# Editing a minibinder against a Clostridium group-specific protein

The target, a group-specific protein from Clostridium (possibly one domain of it): MKGIIFEGWKIEIDKEKTKNYYSQLYKDVLCECCSDCRNYYYGIRHLPKVFIDFLESLFIVPETPICAYKLDKVADNIFLYDVNYLISGNILEKPDNAENDSENGKKVFKTSTLTDEVEFYFTKELYPSLANLSDHESYFQLQLFCEIPWVIEEPYE

The starting binder: MSSLYEYFGPNPDLPPEVEARVDALEQAAVERLRRRHGITTEKGRQGLRIHVHMLFQAIRRELAAQ

Co-folded model of the target and the binder:
């Protein structure tokens, strides 16, 4: 297990199990999917380098998320994506701003900020398509909201 | 849009007043993210609902275990 402390999160990652999961995936799957997916595949390289470095520090292969779903246009030529990656390990501590923190009698959900373009959260809730993973209790997800430019030649919808 | 039930199944059992509080917080979280990113379409809002619901299912399971 590799321990990581970042933005108030304390997680531990099973490096070998996480790497093994990604090693079995087809790296170009998004490139060969629809235009939305293809744009994520290429567009992530146009984000600040810290984005790719962050994912790789978690032993993630950035090109193979569980999903990369284009939500909406948020500015000229910029789209918000919701993205999920699988990690083997445990969530040991959450930052206060990420918990059901109660202010004025209300709980407030807050994601963590990686950059101006990217926010994230770790969760034990697995995407439904993964509910049948053997050993599912040993996994958690990285969930991101990413503002990605449209970088491919194809028109967006 | 398809219901969250189709993606995640039924919510964990919580007392009705607790479920109402959690649902209100979930909706507030969706609205906060919508404002933060400037989402203006129903498609975009529905996508946020799905993503945020996944996070809140973890919260519901924790509460139900208490």
């Amino acid at each position: 297990m590799k321990g990581i402390i970042f933005e108030g999160w304390k997680i531990e990652i099973d490096k070998e199990k996480t790497k093994n999961y990604y090693s079995q995936l087809y790296k170009d799957v998004l490139c060969e999917c629809c235009s939305d997916c293809r744009n994520y595949y290429y567009g992530i390289r146009h984000l600040p380098k810290v984005f790719i470095d962050f994912l790789e520090s978690l032993f993630i292969v950035p090109e193979t998320p569980i999903c990369a779903y284009k939500l909406d246009k948020v500015a000229d030529n910029i789209f918000l994506y919701d993205v999920n990656y699988l990690i083997s390990g445990n969530i040991l501590e959450k930052p206060d701003n990420a918990e059901n923190d109660s202010e004025n009698g209300k709980k407030v959900f807050k994601t963590s900020t990686l950059t101006d373009e990217v926010e994230f959260y770790f969760t034990k809730e697995l995407y439904p398509s993964l509910a049948n993973l053997s050993d599912h209790e040993s996994y958690f997800q990285l969930q991101l909201f990413c503002e990605i430019p449209w970088v491919i030649e194809e028109p967006y919808e | 849009m398809s219901s969250l039930y189709e993606y995640f199944g039924p919510n964990p059992d919580l007392p009705p007043e607790v479920e109402a509080r959690v649902d209100a917080l979930e909706q507030a979280a969706v609205e906060r993210l919508r404002r933060r990113h400037g989402i203006t379409t129903e498609k975009g809002r529905q996508g946020l609902r799905i993503h945020v619901h996944m996070l809140f299912q973890a919260i519901r399971r924790e509460l139900a275990a208490q």

Every structure and change in binding here is predicted, not measured.

Step 1. Y7→V, R21→F, G44→I and H51→K likely weaken binding relative to the parent, the best design so far. In the parent's helix 3, H51 hydrogen-bonds to target D82 and rests against target F145, while Y7 and G44 only graze the target and R21 has no steady contact. The variant has no reliable placement, so its new contacts are unknown.

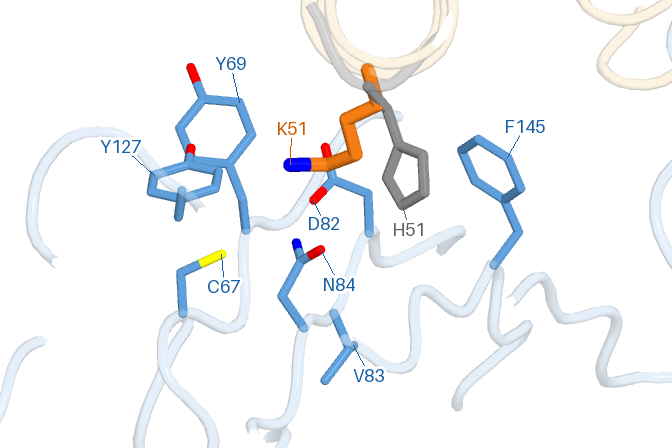
H51→K laid onto the parent's pose near target Y69, D82 and F145, with the old side chain gray, the new one orange and target residues blue. Only one of the repeated predictions is pictured each time, with dashes for its possible hydrogen bonds; a bond that most other predictions lack is treated as absent in the text.

Step 2. The variant with R36→E and L48→M is predicted to be the weaker binder. R36, in helix 2, forms a salt bridge with target E119, and L48, in helix 3, leans on target L71. An acid facing E119 could turn attraction into repulsion, though no dependable pose emerges to confirm it.

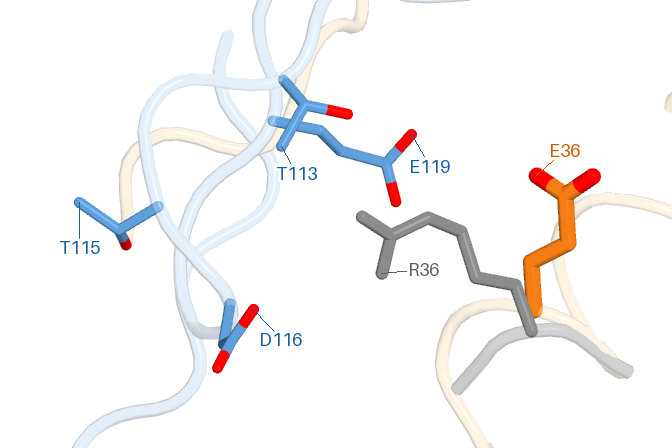
R36→E on the parent's pose, near target D116 and E119.

Step 3. Next come A29→V, R36→K, G44→M and M54→F, for a predicted loss. In the parent, helix 2's A29 sits against target F109, and helix 3's M54 against target E125 and Y127. Three swaps add bulk, which might crowd the interface, but the variant's position is too uncertain to tell.

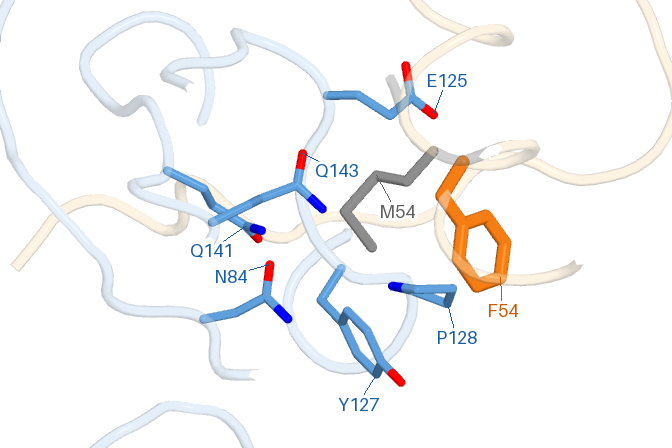
M54→F on the parent's pose, near target E125, Y127 and Q143.

Step 4. R32→N, R36→H, K43→M and Q57→E reduce modelled binding. R32, in helix 2, hydrogen-bonds to target T111 and the backbone of target F109, which a shorter asparagine may not reach. Q57→E also puts an acid where helix 3 meets target E125. Removing the like-charge pairing of K43 with target K70 does not make up for the rest, and the pose is unresolved.

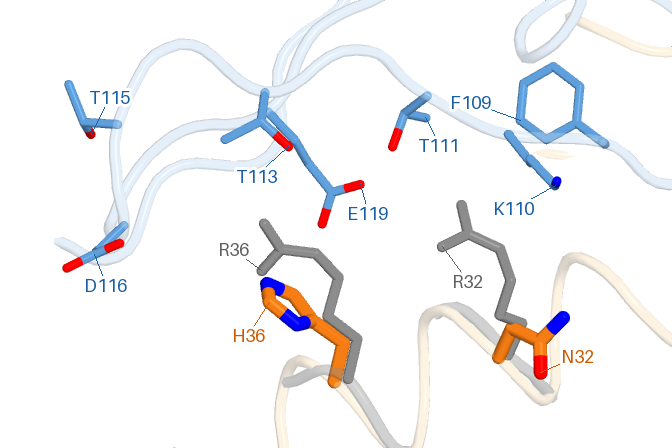
R32→N and R36→H on the parent's pose, near target F109, T111 and E119.

Step 5. With R21→Y, T40→H, G44→K and M54→L, the variant loses on predicted affinity. T40, in the loop between helices 2 and 3, bonds to target D72 through its backbone, so a swap could matter by reshaping the loop. Branched leucine might also fit target Y127 less well than methionine. With no credible pose, both ideas remain guesses.

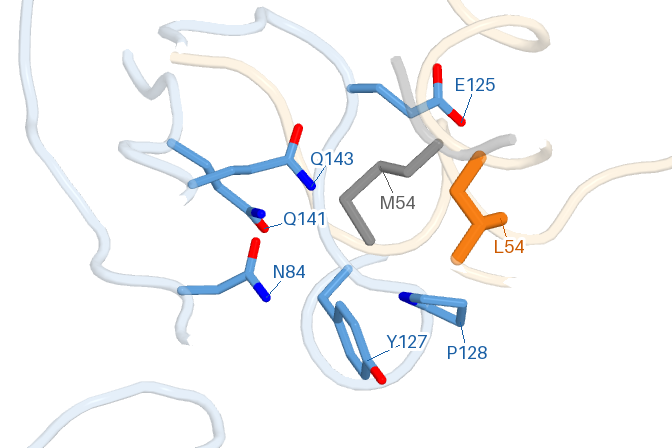
M54→L on the parent's pose, near target E125 and Y127.

Step 6. A24→R, L25→A, R36→E and H37→Q, all in helix 2, are expected to weaken the interaction. The parent's L25 lies against target K107, and its H37 touches target L80 and hydrogen-bonds to target E119 and E147. Shrinking L25 and adding an acid near those glutamates could both hurt, but the variant cannot be placed with confidence.

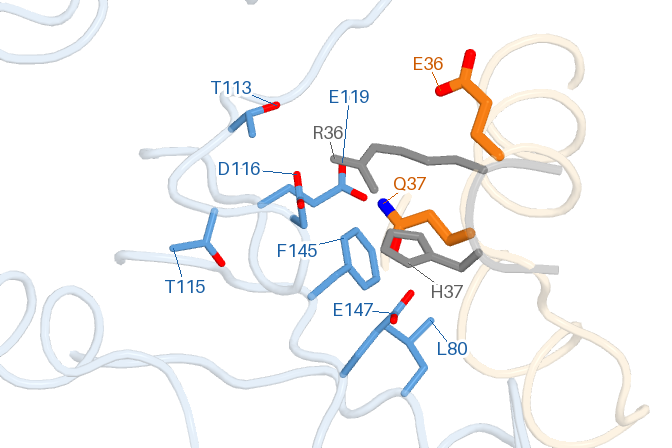
H37→Q and R36→E on the parent's pose, near target E119 and E147.

Step 7. Binding with M1→G, R36→Y, L48→G and F56→Y is likely worse than the parent's. Glycine at 48 removes the side chain that meets target L71 and may loosen helix 3. Tyrosine cannot supply R36's charge, and at 56 it adds a polar hydroxyl near target F109. No trustworthy pose separates these possibilities.

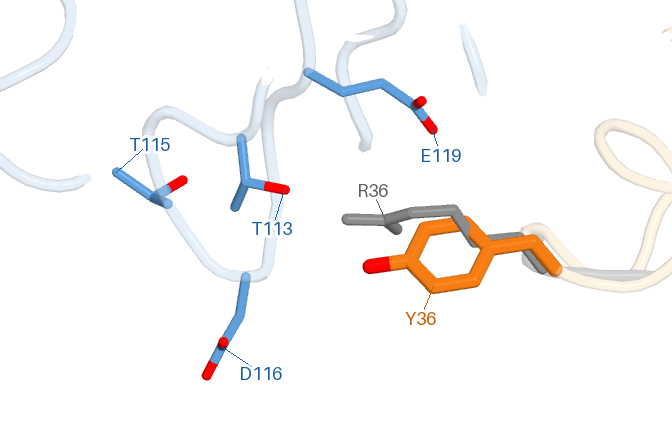
R36→Y on the parent's pose, near target D116 and E119.

Step 8. F8→P with H37→Q makes a weaker binder in the prediction. Two rings that touch the target are replaced: F8, in a loop against target P128, and H37, between target L80, E119 and E147. Glutamine can hydrogen-bond but has a different shape. The docking is again uncertain, and either swap could be responsible.

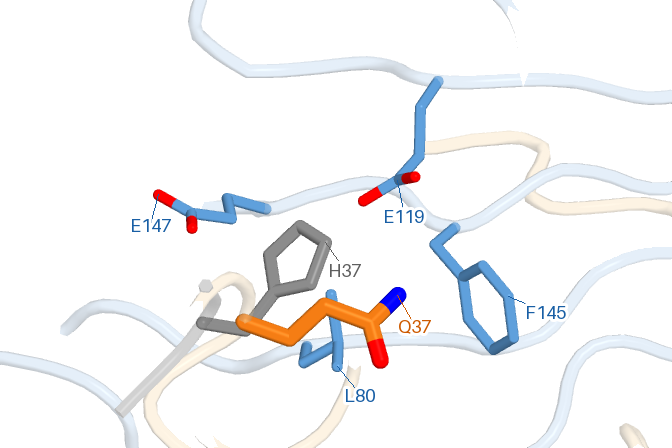
H37→Q on the parent's pose, near target L80, E119 and E147.

Step 9. For A29→K, K43→E, L48→I and R61→E, the computed verdict is a loss. Lysine puts a long, charged chain where a small alanine meets target F109. In helix 3, R61→E reverses the charge that pairs with target E125. Both look unfavorable, although the variant yields no convincing pose.

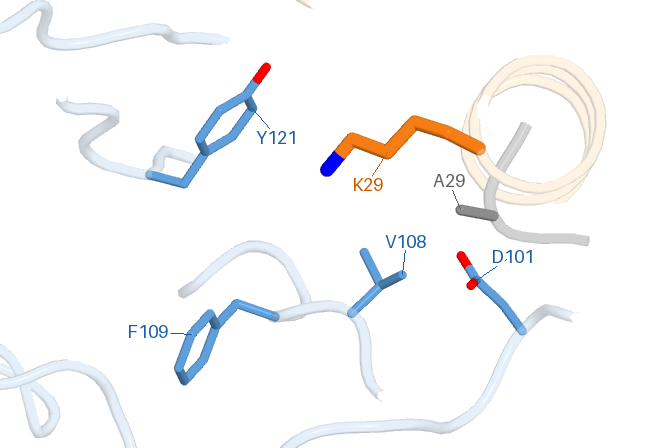
A29→K near target V108, F109 and Y121.

Step 10. The predicted effect of R21→D, I39→T, L55→Q and I59→V is a reduction in binding. L55, in helix 3, nestles among target F109, Y121, T123 and Q143, and the loop residue I39 meets target D72 and L80. Making both polar plausibly costs hydrophobic packing, but the new contacts cannot be established.

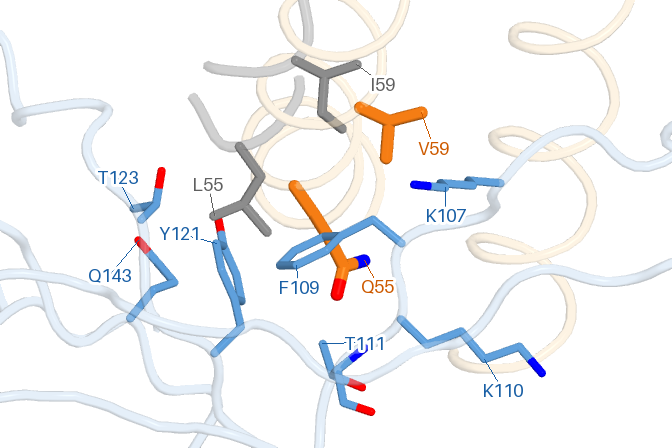
L55→Q and I59→V near target F109, Y121 and Q143.

Step 11. A28→P with M54→F wins on predicted affinity by a large margin and becomes the parent. In helix 2, P28 touches target V108, where alanine had no steady contact. F54 keeps methionine's contacts with target E125 and Y127 and adds L126 and Q143, suggesting that a broad ring covers this patch better. Binder F8 and H51 also pick up target Y127, while L55 loses target T123 and Q143. Neither swap is isolated, and M54→F did not rescue step 3.

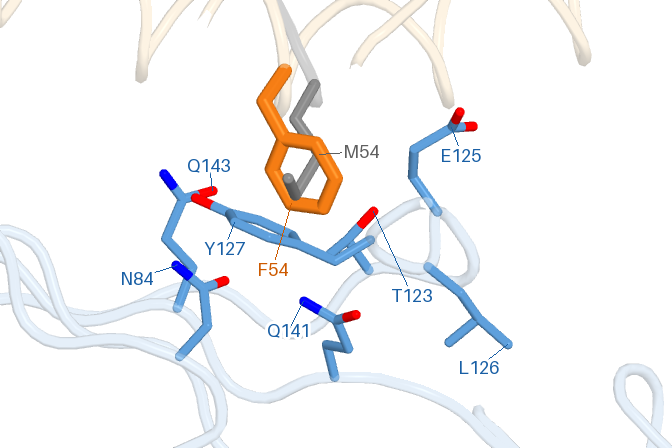
M54→F near target E125, L126, Y127 and Q143.

Step 12. N11→S, P28→R, I39→V and L55→M strengthen the modelled interaction, and all four carry into the new parent. M55 keeps leucine's contacts with target F109 and Y121 and adds T111, Q143 and F145, perhaps because its flexible chain fits the site better. R28 trades target V108 for contact with K106 and a hydrogen bond to the K107 backbone, while binder L25 now reaches V108. V39 keeps target D72 but gives up V74 and L80, and position 11 stays clear of the target. The credit belongs to the set.

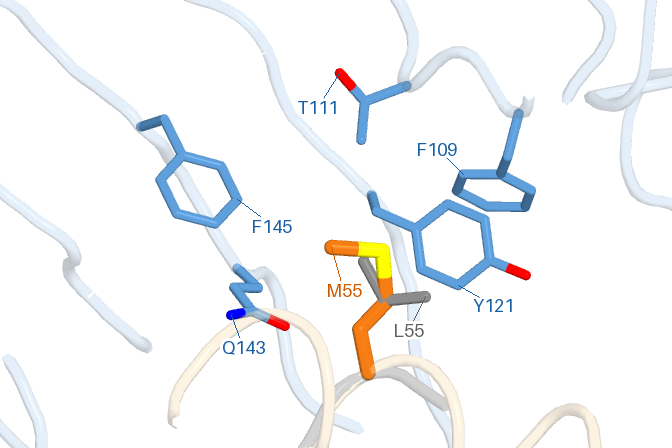
L55→M near target F109, T111, Y121, Q143 and F145.

Step 13. Binding with D13→P and A58→S is likely about equal to the parent's, so the parent stays. Loop position 13 has no steady contact either way. In helix 3, A58 only brushes the target, whereas S58 hydrogen-bonds to target T123 and, through backbone, E125. Such bonds may do little more than replace bonds to water.

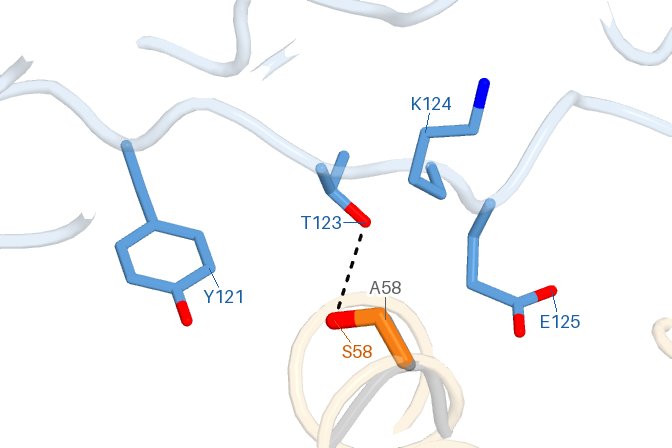
A58→S near target T123, K124 and E125.

Step 14. The variant with H51→R and A58→S is predicted to be neither stronger nor weaker. R51 keeps histidine's packing, turns the hydrogen bond with target D82 into a salt bridge and bonds to target Y127. S58 again reaches target T123. However, L4 and Y7 in helix 1 lose their hold on target Y69, Y127 and P128, which may offset the additions.

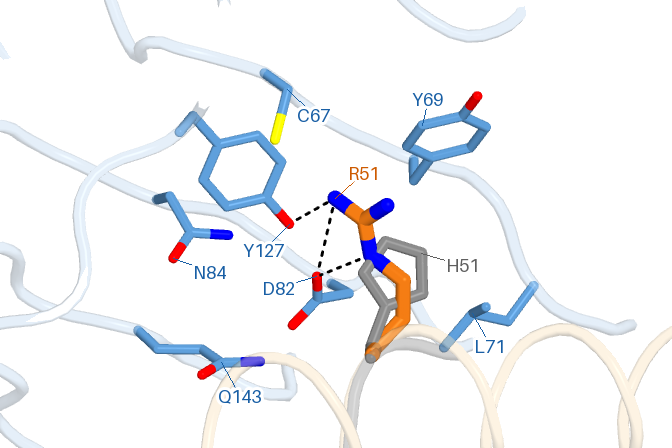
H51→R near target Y69, D82 and Y127.

Step 15. L4→Q, Y7→F, H51→R and F54→R come out as a predicted loss. Q4 lets go of target Y69 and Y127, and F7 only skims target P128. R54 hydrogen-bonds to target N84, Q143 and the E125 backbone, but no longer packs against L126 or Q143. Step 14 tolerated R51 and similar helix 1 losses, so replacing the F54 ring is a reasonable suspect, though it is not tested alone.

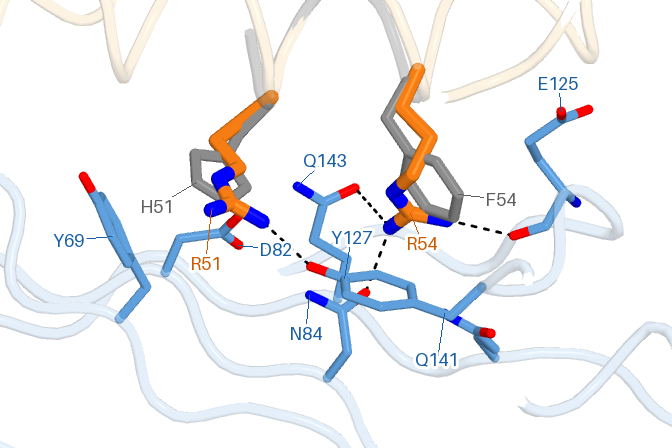
H51→R and F54→R near target D82, N84, E125 and Q143.

Step 16. R36→K with H51→R leaves modelled binding about unchanged. In this parent, R36 bonds to the backbone of target D116, and lysine exchanges that for a salt bridge with target E119. R51 again pairs with target D82 while helix 1 loses contacts. The new charge pairs bring no net benefit.

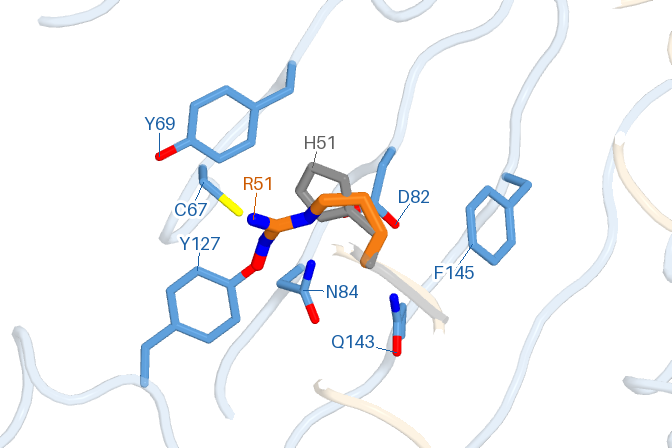
H51→R near target D82, Y127 and F145.

Step 17. L25→E with R36→K loses heavily on predicted affinity. L25 lies across target K107, V108 and F109, but glutamate makes no steady contact, despite the nearby lysine. Binder R28 also loses its bond to the target K107 backbone. K36 forms the same salt bridge as in the neutral step 16, so the likelier cause is a charge replacing hydrophobic packing at 25.

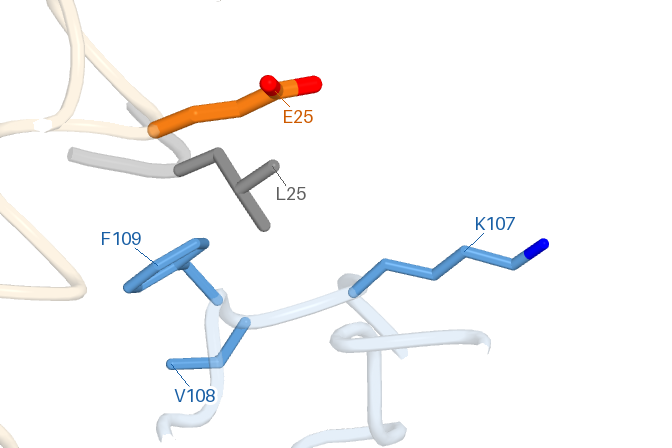
L25→E near target K107, V108 and F109.

Step 18. I50→V and A58→S are expected to leave the interaction much as it is. Position 50, in helix 3, has no steady target contact with either side chain. S58 bonds to target T123 once more, and binder L4 slips off target Y127. As in steps 13 and 14, the serine comes with no overall gain.

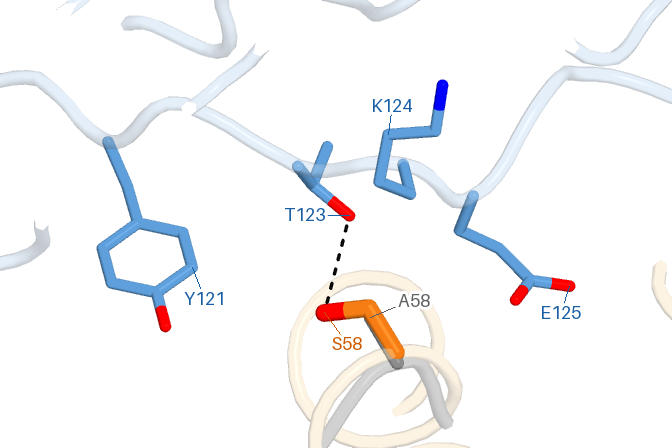
A58→S near target Y121, T123 and E125.

Step 19. Binding with F56→V and I59→D is likely far worse than the parent's. Both of these helix 3 residues press on target F109 in the parent. The smaller V56 still touches it, but D59 leaves it for a salt bridge with target K94 and a hydrogen bond to target N97. Helix 1 loses contacts too. The polar bonds apparently cannot repay the reduced hydrophobic cover, though the two swaps cannot be separated.

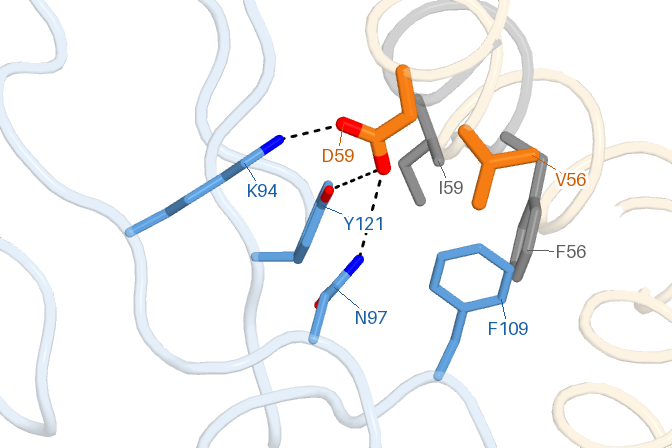
F56→V and I59→D near target K94, N97 and F109.

The best design comes from step 12 and carries N11→S, A28→R, I39→V, M54→F and L55→M. It has a confidently modelled interface and is predicted to bind far better than the start.

Its sequence: MSSLYEYFGPSPDLPPEVEARVDALEQRAVERLRRRHGVTTEKGRQGLRIHVHFMFQAIRRELAAQ

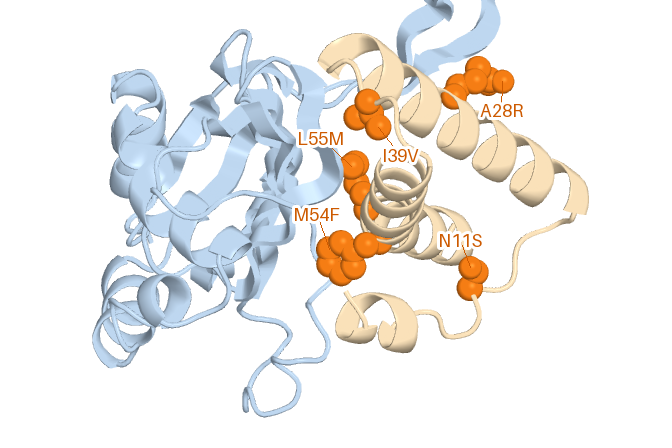
The final complex, with the target pale blue, the binder pale orange and the side chains that differ from the start as orange spheres.

What does this target want? The predictions favor hydrophobic cover around target F109, supplied by binder L25, A29, M55, F56 and I59. They favor an aromatic ring at binder 54, against target E125 through Y127, and a flexible nonpolar chain at 55 that reaches target Y121 and F145. Both preferences come from combined swaps.

Around that core, the favored design uses binder R28 and R32 to bond to the target's backbone, H37 to engage target E119 and E147, and T40 and T41 to hold target D72. Binder R61 and E62 pair with target E125 and K94. Histidine or arginine appears to suit binder 51, opposite target D82, and arginine or lysine appears to suit 36.

The predictions argue most strongly against acids at binder 25 and 59 and, less directly, against shrinking F56, putting a charge at 54 or facing target E119 and E125 with more acids. Extra hydrogen bonds and salt bridges bring no computed gain in the later steps, so keep the hydrophobic packing intact before adding them.